Mutating a minibinder against a ParA family protein

The target is a ParA family protein from a Clostridia bacterium.

Target sequence: MLFRKRKASAQFLNIPPQVITIWGPGGNNTAQFSLKLAQELAKHAHVLLVELPCLGIPRLSFATNILDRNNHVEAALTEFWYKGKISLDYLYKMGDSLALLPICAFANPDNPLTARVELDVLKKFPVHLINSARQKGYGVVILICQGQLTHPLTFFALKYAERIIMPVSDPSTLAYSSLNIKKLVYTFKFPLEKFTVVASKYSEIISEVMWLKDERQEVMSIKVTSEQVEEIVSSFVKKAS

Starting binder sequence: MQEIIDFLEELQEAFDYLNYDELAEMFEEFKEESGIDSEAMKEIEEIFDEYSGGDPDALFFMFVHLDQLAERLKKELQ

Predicted complex (target, then binder):
């Protein structure tokens, strides 16, 4: 039964290797959305889903009921910090095509590991994690960020992503996400095309952001789409053309 | 150009324990000791000028701009 179900899912949509960063600035809990997206992508590719320990809040562990003291992202950061490598021997496997690297369920957000780690190590951790994942055969890497743009893990996970997905739940989180997109695009020269806002209530293109007028009189349109992960994954497939 | 890249790496390491004024002094000393007068040096000065307001969040963004500059300069040497 299980082999037939896996084979029947076929999955052989052409999902190119890519890094996807999921970030909900303003406090959005993105763990359930990220897990659903990872599971849908895992039908078509080998996926590593990582919850970066920016704030040390173990949302993915609680969403999945993972109470593992050994298999967590802090093990990867600690190995990188002390040994300069990321073995990925501590992954939590969820079937043949999906692995998780969550924040430890027993993490203390009042004393997160990242508060003790040097900026240079935190800057380098996302790209080394991505490279190690690809060497292990994970074509798709999903990085879940927490906290503010000024956290090194958040910033550098955004930098190395091909796609940045920003789930929003209400107008205030949409407004805050838009301000952060403006800063990344305007100040740090991120391509606008990296960004997709995901909202069940907002299916329209967000109107122009006039705050850019003083440097350039350009209209910035932020793509907004449905939370339906099957639709999102369909947008990742390259058309035969 | 390698001398500037090496300085930028040293400067970025110092962000863990130096404030804006101490980092700016580090750059002024490098300018005086090296004698380099290039576009890259002017760009570093412009980055310091942009973030001179002392906002704690500004220090991280200054770090990011210096990292972007160092990355660009390394590519230009290829």
């Amino acid at each position: 039964m299980l082999f037939r179900k896996r084979k029947a899912s076929a999955q052989f949509l052409n999902i190119p290797p890519q890094v996807i960063t999921i970030w909900g600035p303003g406090g959005n809990n993105t763990a359930q959305f990220s897990l659903k997206l990872a599971q849908e992508l895992a039908k078509h590719a080998h996926v590593l889903l990582v919850e970066l320990p920016c704030l040390g809040i173990p949302r993915l562990s609680f969403a999945t009921n993972i109470l593992d003291r050994n298999n967590h992202v802090e093990a990867a950061l600690t190995e990188f910090w002390y040994k300069g490598k990321i073995s990925l021997d501590y992954l939590y496997k969820m079937g043949d095509s999906l692995a998780l690297l969550p924040i430890c369920a027993f993490a203390n957000p009042d004393n997160p590991l990242t508060a003790r780690v040097e900026l240079d190590v935190l800057k380098k951790f996302p790209v080394h994690l991505i490279n190690s994942a690809r060497q292990k055969g994970y074509g798709v890497v999903i990085l879940i960020c927490q906290g503010q743009l000024t956290h090194p893990l958040t910033f550098f996970a955004l930098k190395y992503a091909e796609r940045i997905i920003m789930p929003v739940s209400d107008p205030s989180t949409l407004a805050y996400s838009s301000l952060n997109i403006k800063k990344l695009v305007y100040t740090f020269k991120f391509p606008l095309e990296k960004f997709t806002v995901v909202a069940s209530k907002y299916s329209e293109i967000i109107s122009e952001v006039m705050w850019l007028k003083d440097e350039r009189q350009e209209v910035m349109s932020i793509k907004v789409t449905s939370e339906q992960v099957e639709e999102i994954v369909s947008s990742f497939v390259k058309k035969a053309s | 150009m390698q001398e500037i890249i090496d300085f930028l790496e040293e400067l970025q390491e110092a962000f863990d324990y130096l404030n804006y004024d101490e980092l700016a002094e580090m750059f002024e000393e490098f300018k005086e000791e090296s004698g380099i007068d290039s576009e890259a040096m002017k760009e570093i000065e412009e980055i310091f000028d942009e973030y001179s307001g002392g906002d704690p969040d500004a220090l991280f963004f200054m770090f990011v701009h210096l990292d972007q500059l160092a990355e660009r300069l390394k590519k230009e040497l290829q």

All structures and changes in binding described here are predicted by computation, and none has been measured.

Trial 1 makes F61L and F63Q in helix 4 of the binder. In this variant, predicted recognition of the target is far poorer. In the starting design, F61 packs on the target's L149, T150, K183 and F188, while F63 lies against its L119, K123 and F156. Leucine stays hydrophobic but lacks the broad face of a ring, and glutamine puts a polar amide among largely nonpolar neighbors. The variant cannot be placed on the target with confidence, so its contacts are unknown. Lost aromatic packing is a plausible cause, at either position or both. The starting design is kept.

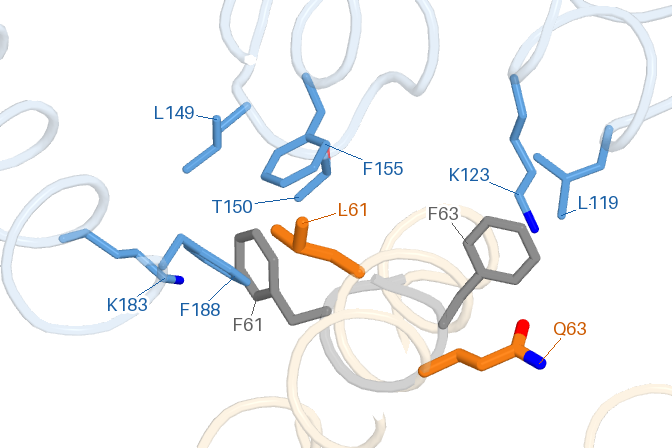
Binder mutations F61L and F63Q, with old side chains in gray, new ones in orange and target residues, including L119, K123, L149 and F188, in blue. Only one of the repeated predictions is pictured each time, with dashes for its possible hydrogen bonds; the text follows the consensus of the predictions, so the two can differ.

Trial 2 combines Y51L in helix 3 with F60T and V64M in helix 4. The modelled interaction with the target is greatly weakened, and no reliable bound structure emerges. Before the change, the binder's F60 sits among the target's L119, T150, P152, F155 and F156, V64 rests on F155 and F188, and Y51 only grazes T187 and F188. Threonine is probably too small and polar to fill the space of F60, and methionine may crowd the space of V64. The effects cannot be separated, and none of the mutations is kept.

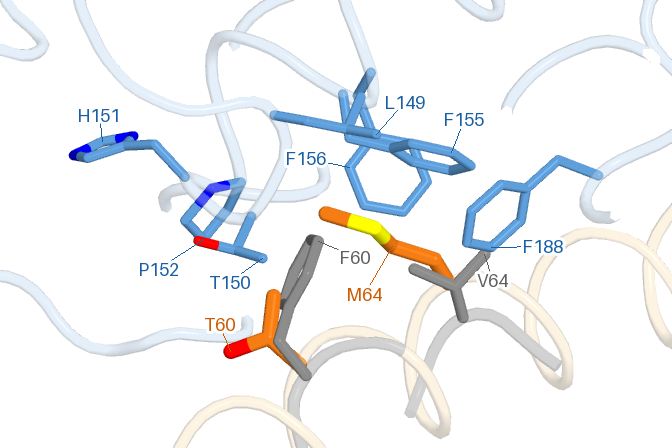
F60T and V64M beside target residues that include T150, P152, F155, F156 and F188.

Trial 3 pairs D57N with F63L, both in helix 4. The model suggests that they leave affinity for the target far lower than before. The binder's N57 packs on the target's T150 just as D57 does, though without the charge. L63 still reaches L119 but loses the contacts that phenylalanine makes with K123 and F156, and the binder's D67 also stops packing on K123. This hints that position 63 needs to span the patch from L119 to F156, although D57N may contribute to the loss. The starting design remains the best design so far.

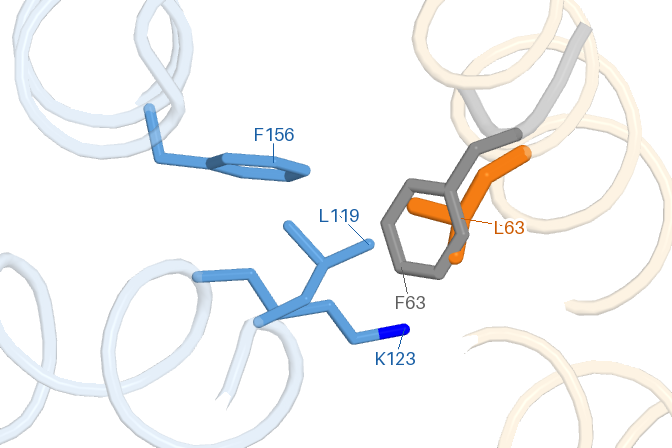
F63L with the target's L119, K123 and F156.

Trial 4 introduces A14Q in helix 1, with V64A and E71D in helix 4. Predicted recognition of the target is better. Position 14 has no lasting contact with the target before or after. A64 touches the target's F155 and F188 as valine does, and D71 keeps the salt bridge to K159 on a shorter side chain. The new feature is that the binder's Q68, already hydrogen bonded to the backbone of F188, now packs on that residue too. Alanine is small and suits a helix, so it may let helix 4 settle more closely, but the gain belongs to the group. All three mutations are carried forward.

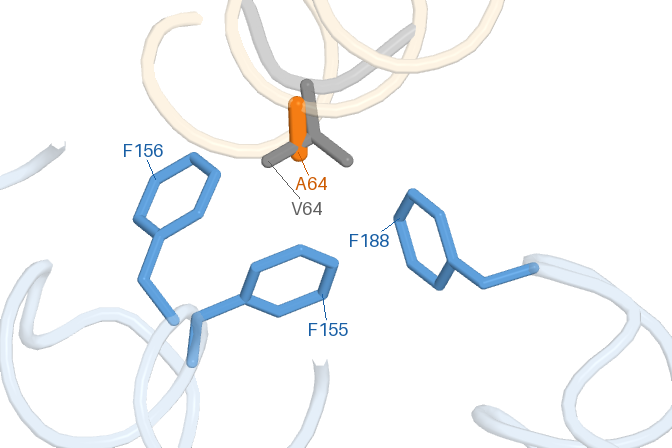
V64A with the target's F155, F156 and F188.

Trial 5 adds G53S, in the loop before helix 4, and L69I, within that helix. The computed interaction with the target is strengthened. Neither position makes a steady contact with the target, in its old form or its new one. Nearby, however, the binder's D57 gains a hydrogen bond to the target's T150, on which it already packs. Serine allows fewer backbone conformations than glycine and might steady the approach to D57, while isoleucine might adjust the binder's own packing. Either explanation is indirect and untested. Both mutations are kept, and this variant becomes the best design so far.

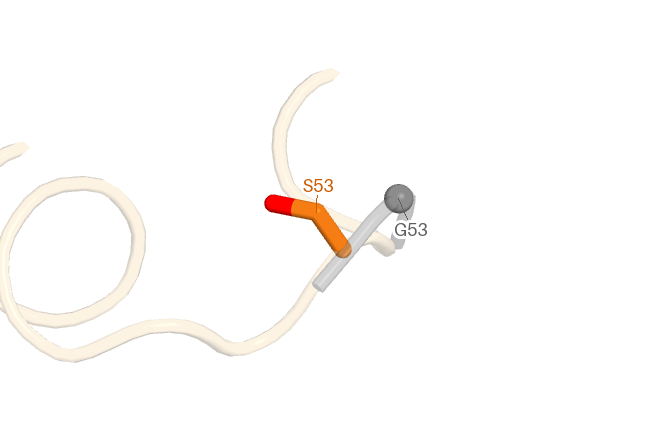
G53S in the binder, with no target residue close enough to be drawn.

Trial 6 makes D16S in the loop after helix 1, A24L in helix 2 and F61Y. The model suggests that these leave affinity about where it is. Like the aspartate, S16 packs on the target's E118 and hydrogen bonds to the backbone of L119, although it no longer packs on L119. Y61 keeps an aromatic ring against T150, K183 and F188 while giving up L149. Position 24 has no steady target contact in either form. Keeping the ring and the backbone hydrogen bond may be why so little changes. With no clear gain, the mutations are left behind.

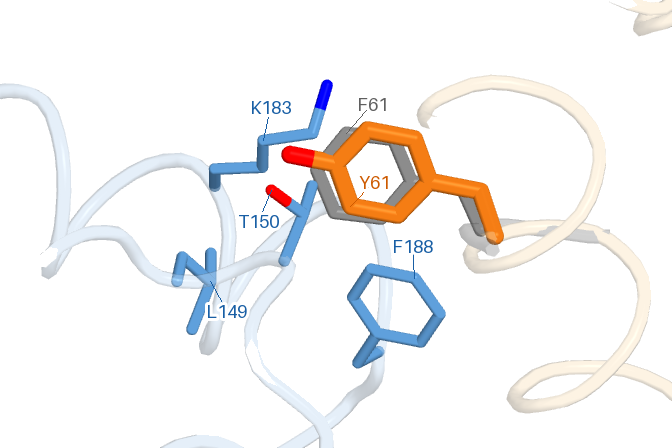
F61Y with the target's L149, T150, K183 and F188.

Trial 7 tests D16R with Q68L. Recognition of the target is predicted to be poorer. The binder's R16 forms a salt bridge with the target's E118, but loses both the packing on L119 and the hydrogen bond to its backbone. L68 packs on K159 and F188, yet its hydrocarbon side chain cannot replace the hydrogen bond from glutamine to the F188 backbone. Elsewhere in the binder, D57 loses its hydrogen bond to T150 and A64 loses touch with F188. The new charge pair and packing apparently fail to make up for these losses, and neither mutation is kept.

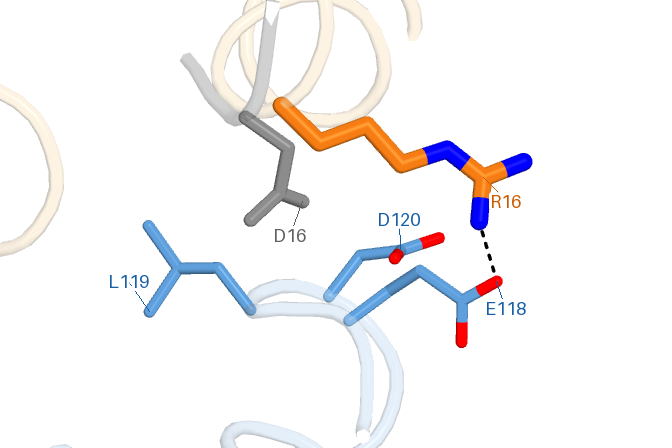
D16R with the target's E118, L119 and D120.

Trial 8 makes D16S and F61Y again, this time without A24L. The modelled interaction with the target is essentially preserved. S16 again holds the target's E118 and the L119 backbone, and Y61 again covers T150, K183 and F188 but not L149. The binder's Y17 gains a hydrogen bond to E118, with no evident overall benefit. The similarity to trial 6 suggests that A24L matters little and that this pair is tolerated. The trial 5 variant remains the best design so far.

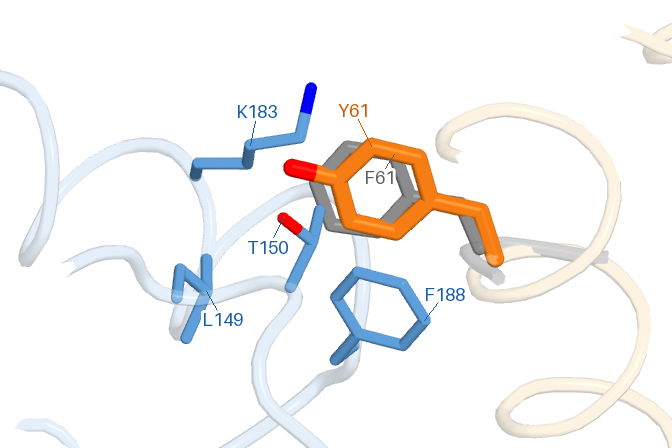
F61Y, from the variant that also carries D16S, beside the target's L149, T150, K183 and F188.

Trial 9 combines F60M and F63G. The model suggests that they leave affinity far lower than before, and it finds no dependable placement for the binder. The original rings lie about a helical turn apart, and both touch the target's L119 and F156. Methionine is hydrophobic but narrower and more flexible than phenylalanine, while glycine removes the side chain altogether and tends to destabilize helices. The pair probably strips much of the cover from this nonpolar patch. It is not carried forward.

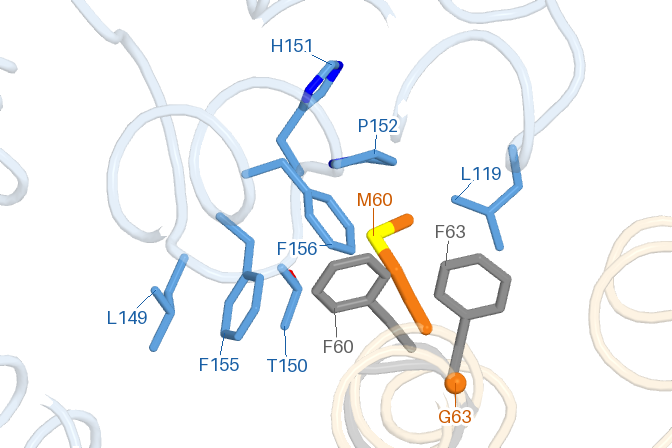
F60M and F63G, with the variant laid onto the earlier design's pose, near target residues including L119, P152, F155 and F156.

Trial 10 changes the same positions with F60A and F63Y. Predicted recognition of the target is much poorer, again without a trustworthy bound structure. Alanine cannot fill the space that F60 occupies between the target's L119, T150, P152, F155 and F156. Tyrosine keeps a ring at 63 but adds a hydroxyl that needs room and a partner. The loss of bulk at 60 could be enough to explain the result, so this says little about tyrosine alone. Both phenylalanines stay.

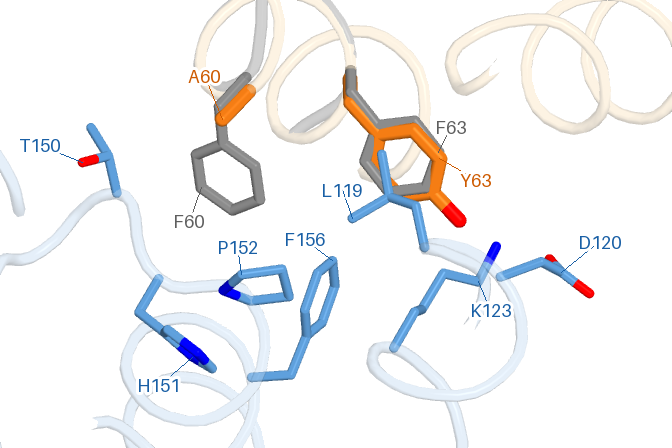
F60A and F63Y, with the variant laid onto the earlier design's pose, near target residues including L119, K123, P152 and F156.

Trial 11 makes Q12L in helix 1, Y51M and F63H. The computed interaction with the target is severely weakened. L12 only brushes the target's K123, as Q12 does in the best design so far, and M51 loses tyrosine's faint contact with T187. H63 keeps L119 and K123 but misses F156. The binder's D16 gains a hydrogen bond to the backbone of D120, while D57 loses its bond to T150. As in trial 3, losing the contact between position 63 and F156 accompanies a large drop, which fits a need for a large nonpolar ring without proving it. These mutations are dropped.

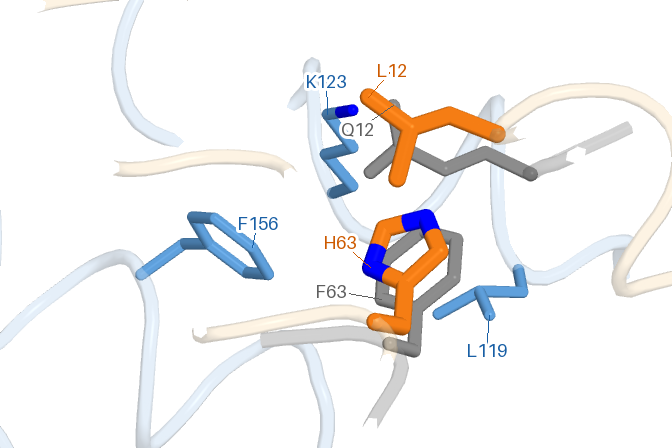
F63H and Q12L with the target's L119, K123 and F156.

Trial 12 pairs F15H in helix 1 with D71E, which restores the starting glutamate. The model suggests that they leave affinity much lower than before. E71 keeps the salt bridge to the target's K159. H15 packs on L119, which F15 hardly touches, but the binder's F60 and F63 both lose L119, and D16 stops packing on E118. Histidine may disturb how the binder's rings gather around L119, though the glutamate's share cannot be separated out. F15 and D71 are retained.

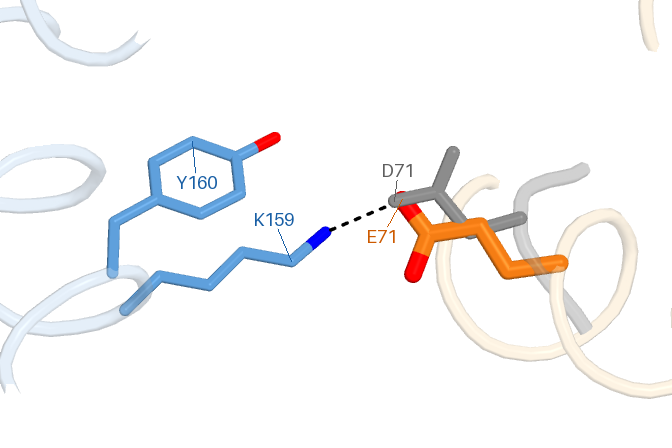
D71E with the target's K159 and Y160.

Trial 13 makes two conservative mutations, Q12N and Y51F. Predicted recognition of the target is far poorer. Shortening the binder's residue 12 removes a marginal contact with the target's K123, and removing the hydroxyl from residue 51 ends a marginal one with T187. Such small contact changes do not explain so large a drop. The best design so far is unchanged.

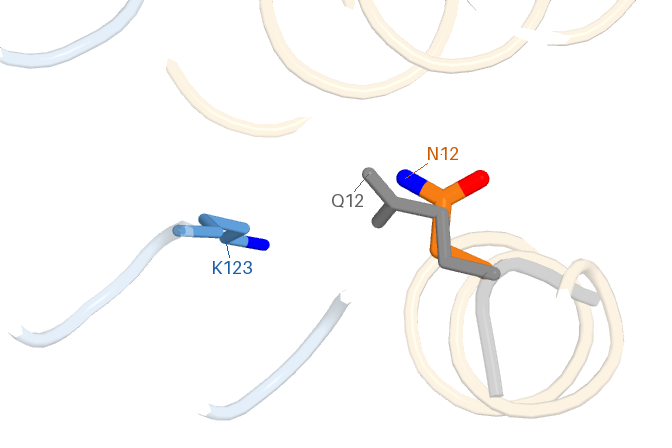
Q12N with the target's K123.

Trial 14 combines F61E with D71E. The interaction with the target is predicted to be greatly weakened, and the binder has no convincing position on it. Glutamate at 61 might in principle pair with the target's K183, but it removes the ring that packs on L149, T150 and F188 and brings a charge to a mostly uncharged patch. Since E71 bridges to K159 in other designs, F61E is the likelier cause. Neither mutation is kept.

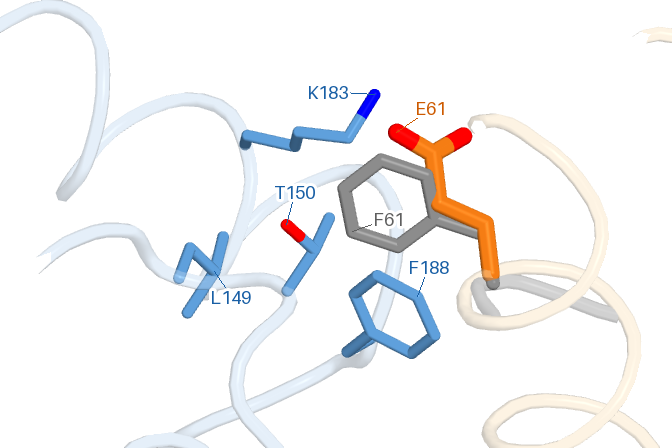
F61E, with the variant laid onto the earlier design's pose, beside the target's L149, T150, K183 and F188.

Trial 15 makes F15E, F61V and, also in helix 4, H65W. The model suggests that they leave affinity far lower than before, and it gives no reliable complex. Glutamate puts a charge at a position that borders the target's L119, valine likely falls short of the surface F61 covers, and tryptophan may be too bulky where H65 rests on T187 and F188. Any of these could contribute, and none is carried forward.

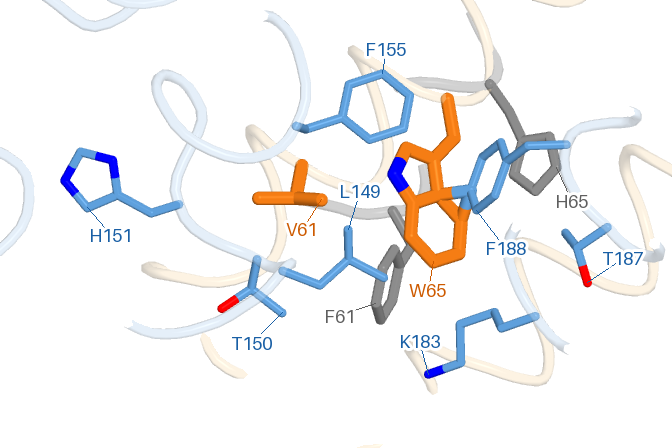
H65W and F61V among target residues that include L149, T150, K183, T187 and F188.

The best design overall comes from trial 5 and carries A14Q, G53S, V64A, L69I and E71D. It is predicted to bind far better than the starting design, and its interface is modelled with confidence.

Final binder sequence: MQEIIDFLEELQEQFDYLNYDELAEMFEEFKEESGIDSEAMKEIEEIFDEYSSGDPDALFFMFAHLDQIADRLKKELQ

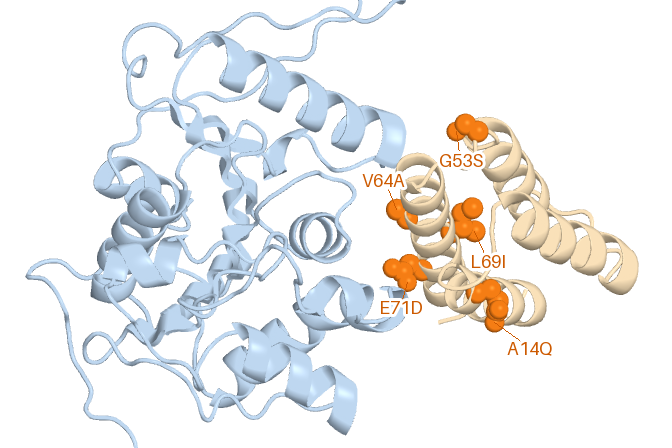
The whole final complex, with the target in pale blue, the binder in pale orange and the side chains that differ from the start as orange spheres.

For this target, the predictions favor a binder helix that lays aromatic rings across a largely nonpolar surface. The binder's F60 fills the area around the target's L119, P152, F155 and F156, F63 spans L119, K123 and F156, and F61 covers L149, T150, K183 and F188. Tyrosine appears acceptable at 61. Every variant with a smaller or nonaromatic residue at one of these positions fares far worse, though always alongside other mutations. Next to the rings, the favored design has a small alanine at 64 against the target's F155 and F188, and histidine at 65 against T187 and F188.

Around that core, the predictions favor acidic side chains at binder positions 67 and 71, with D67 pairing with the target's K123 and K159, and D71 with K159. They also favor polar residues that hydrogen bond to the target: aspartate or serine at 16 for the L119 backbone, D57 for T150 and Q68 for the F188 backbone. They argue against trading those hydrogen bonds for a new salt bridge or extra nonpolar contact, and against putting a charge in place of F61. Q12, F15 and Y51 are also best left alone, since the variants that change them are predicted to bind much more weakly even though these residues scarcely touch the target.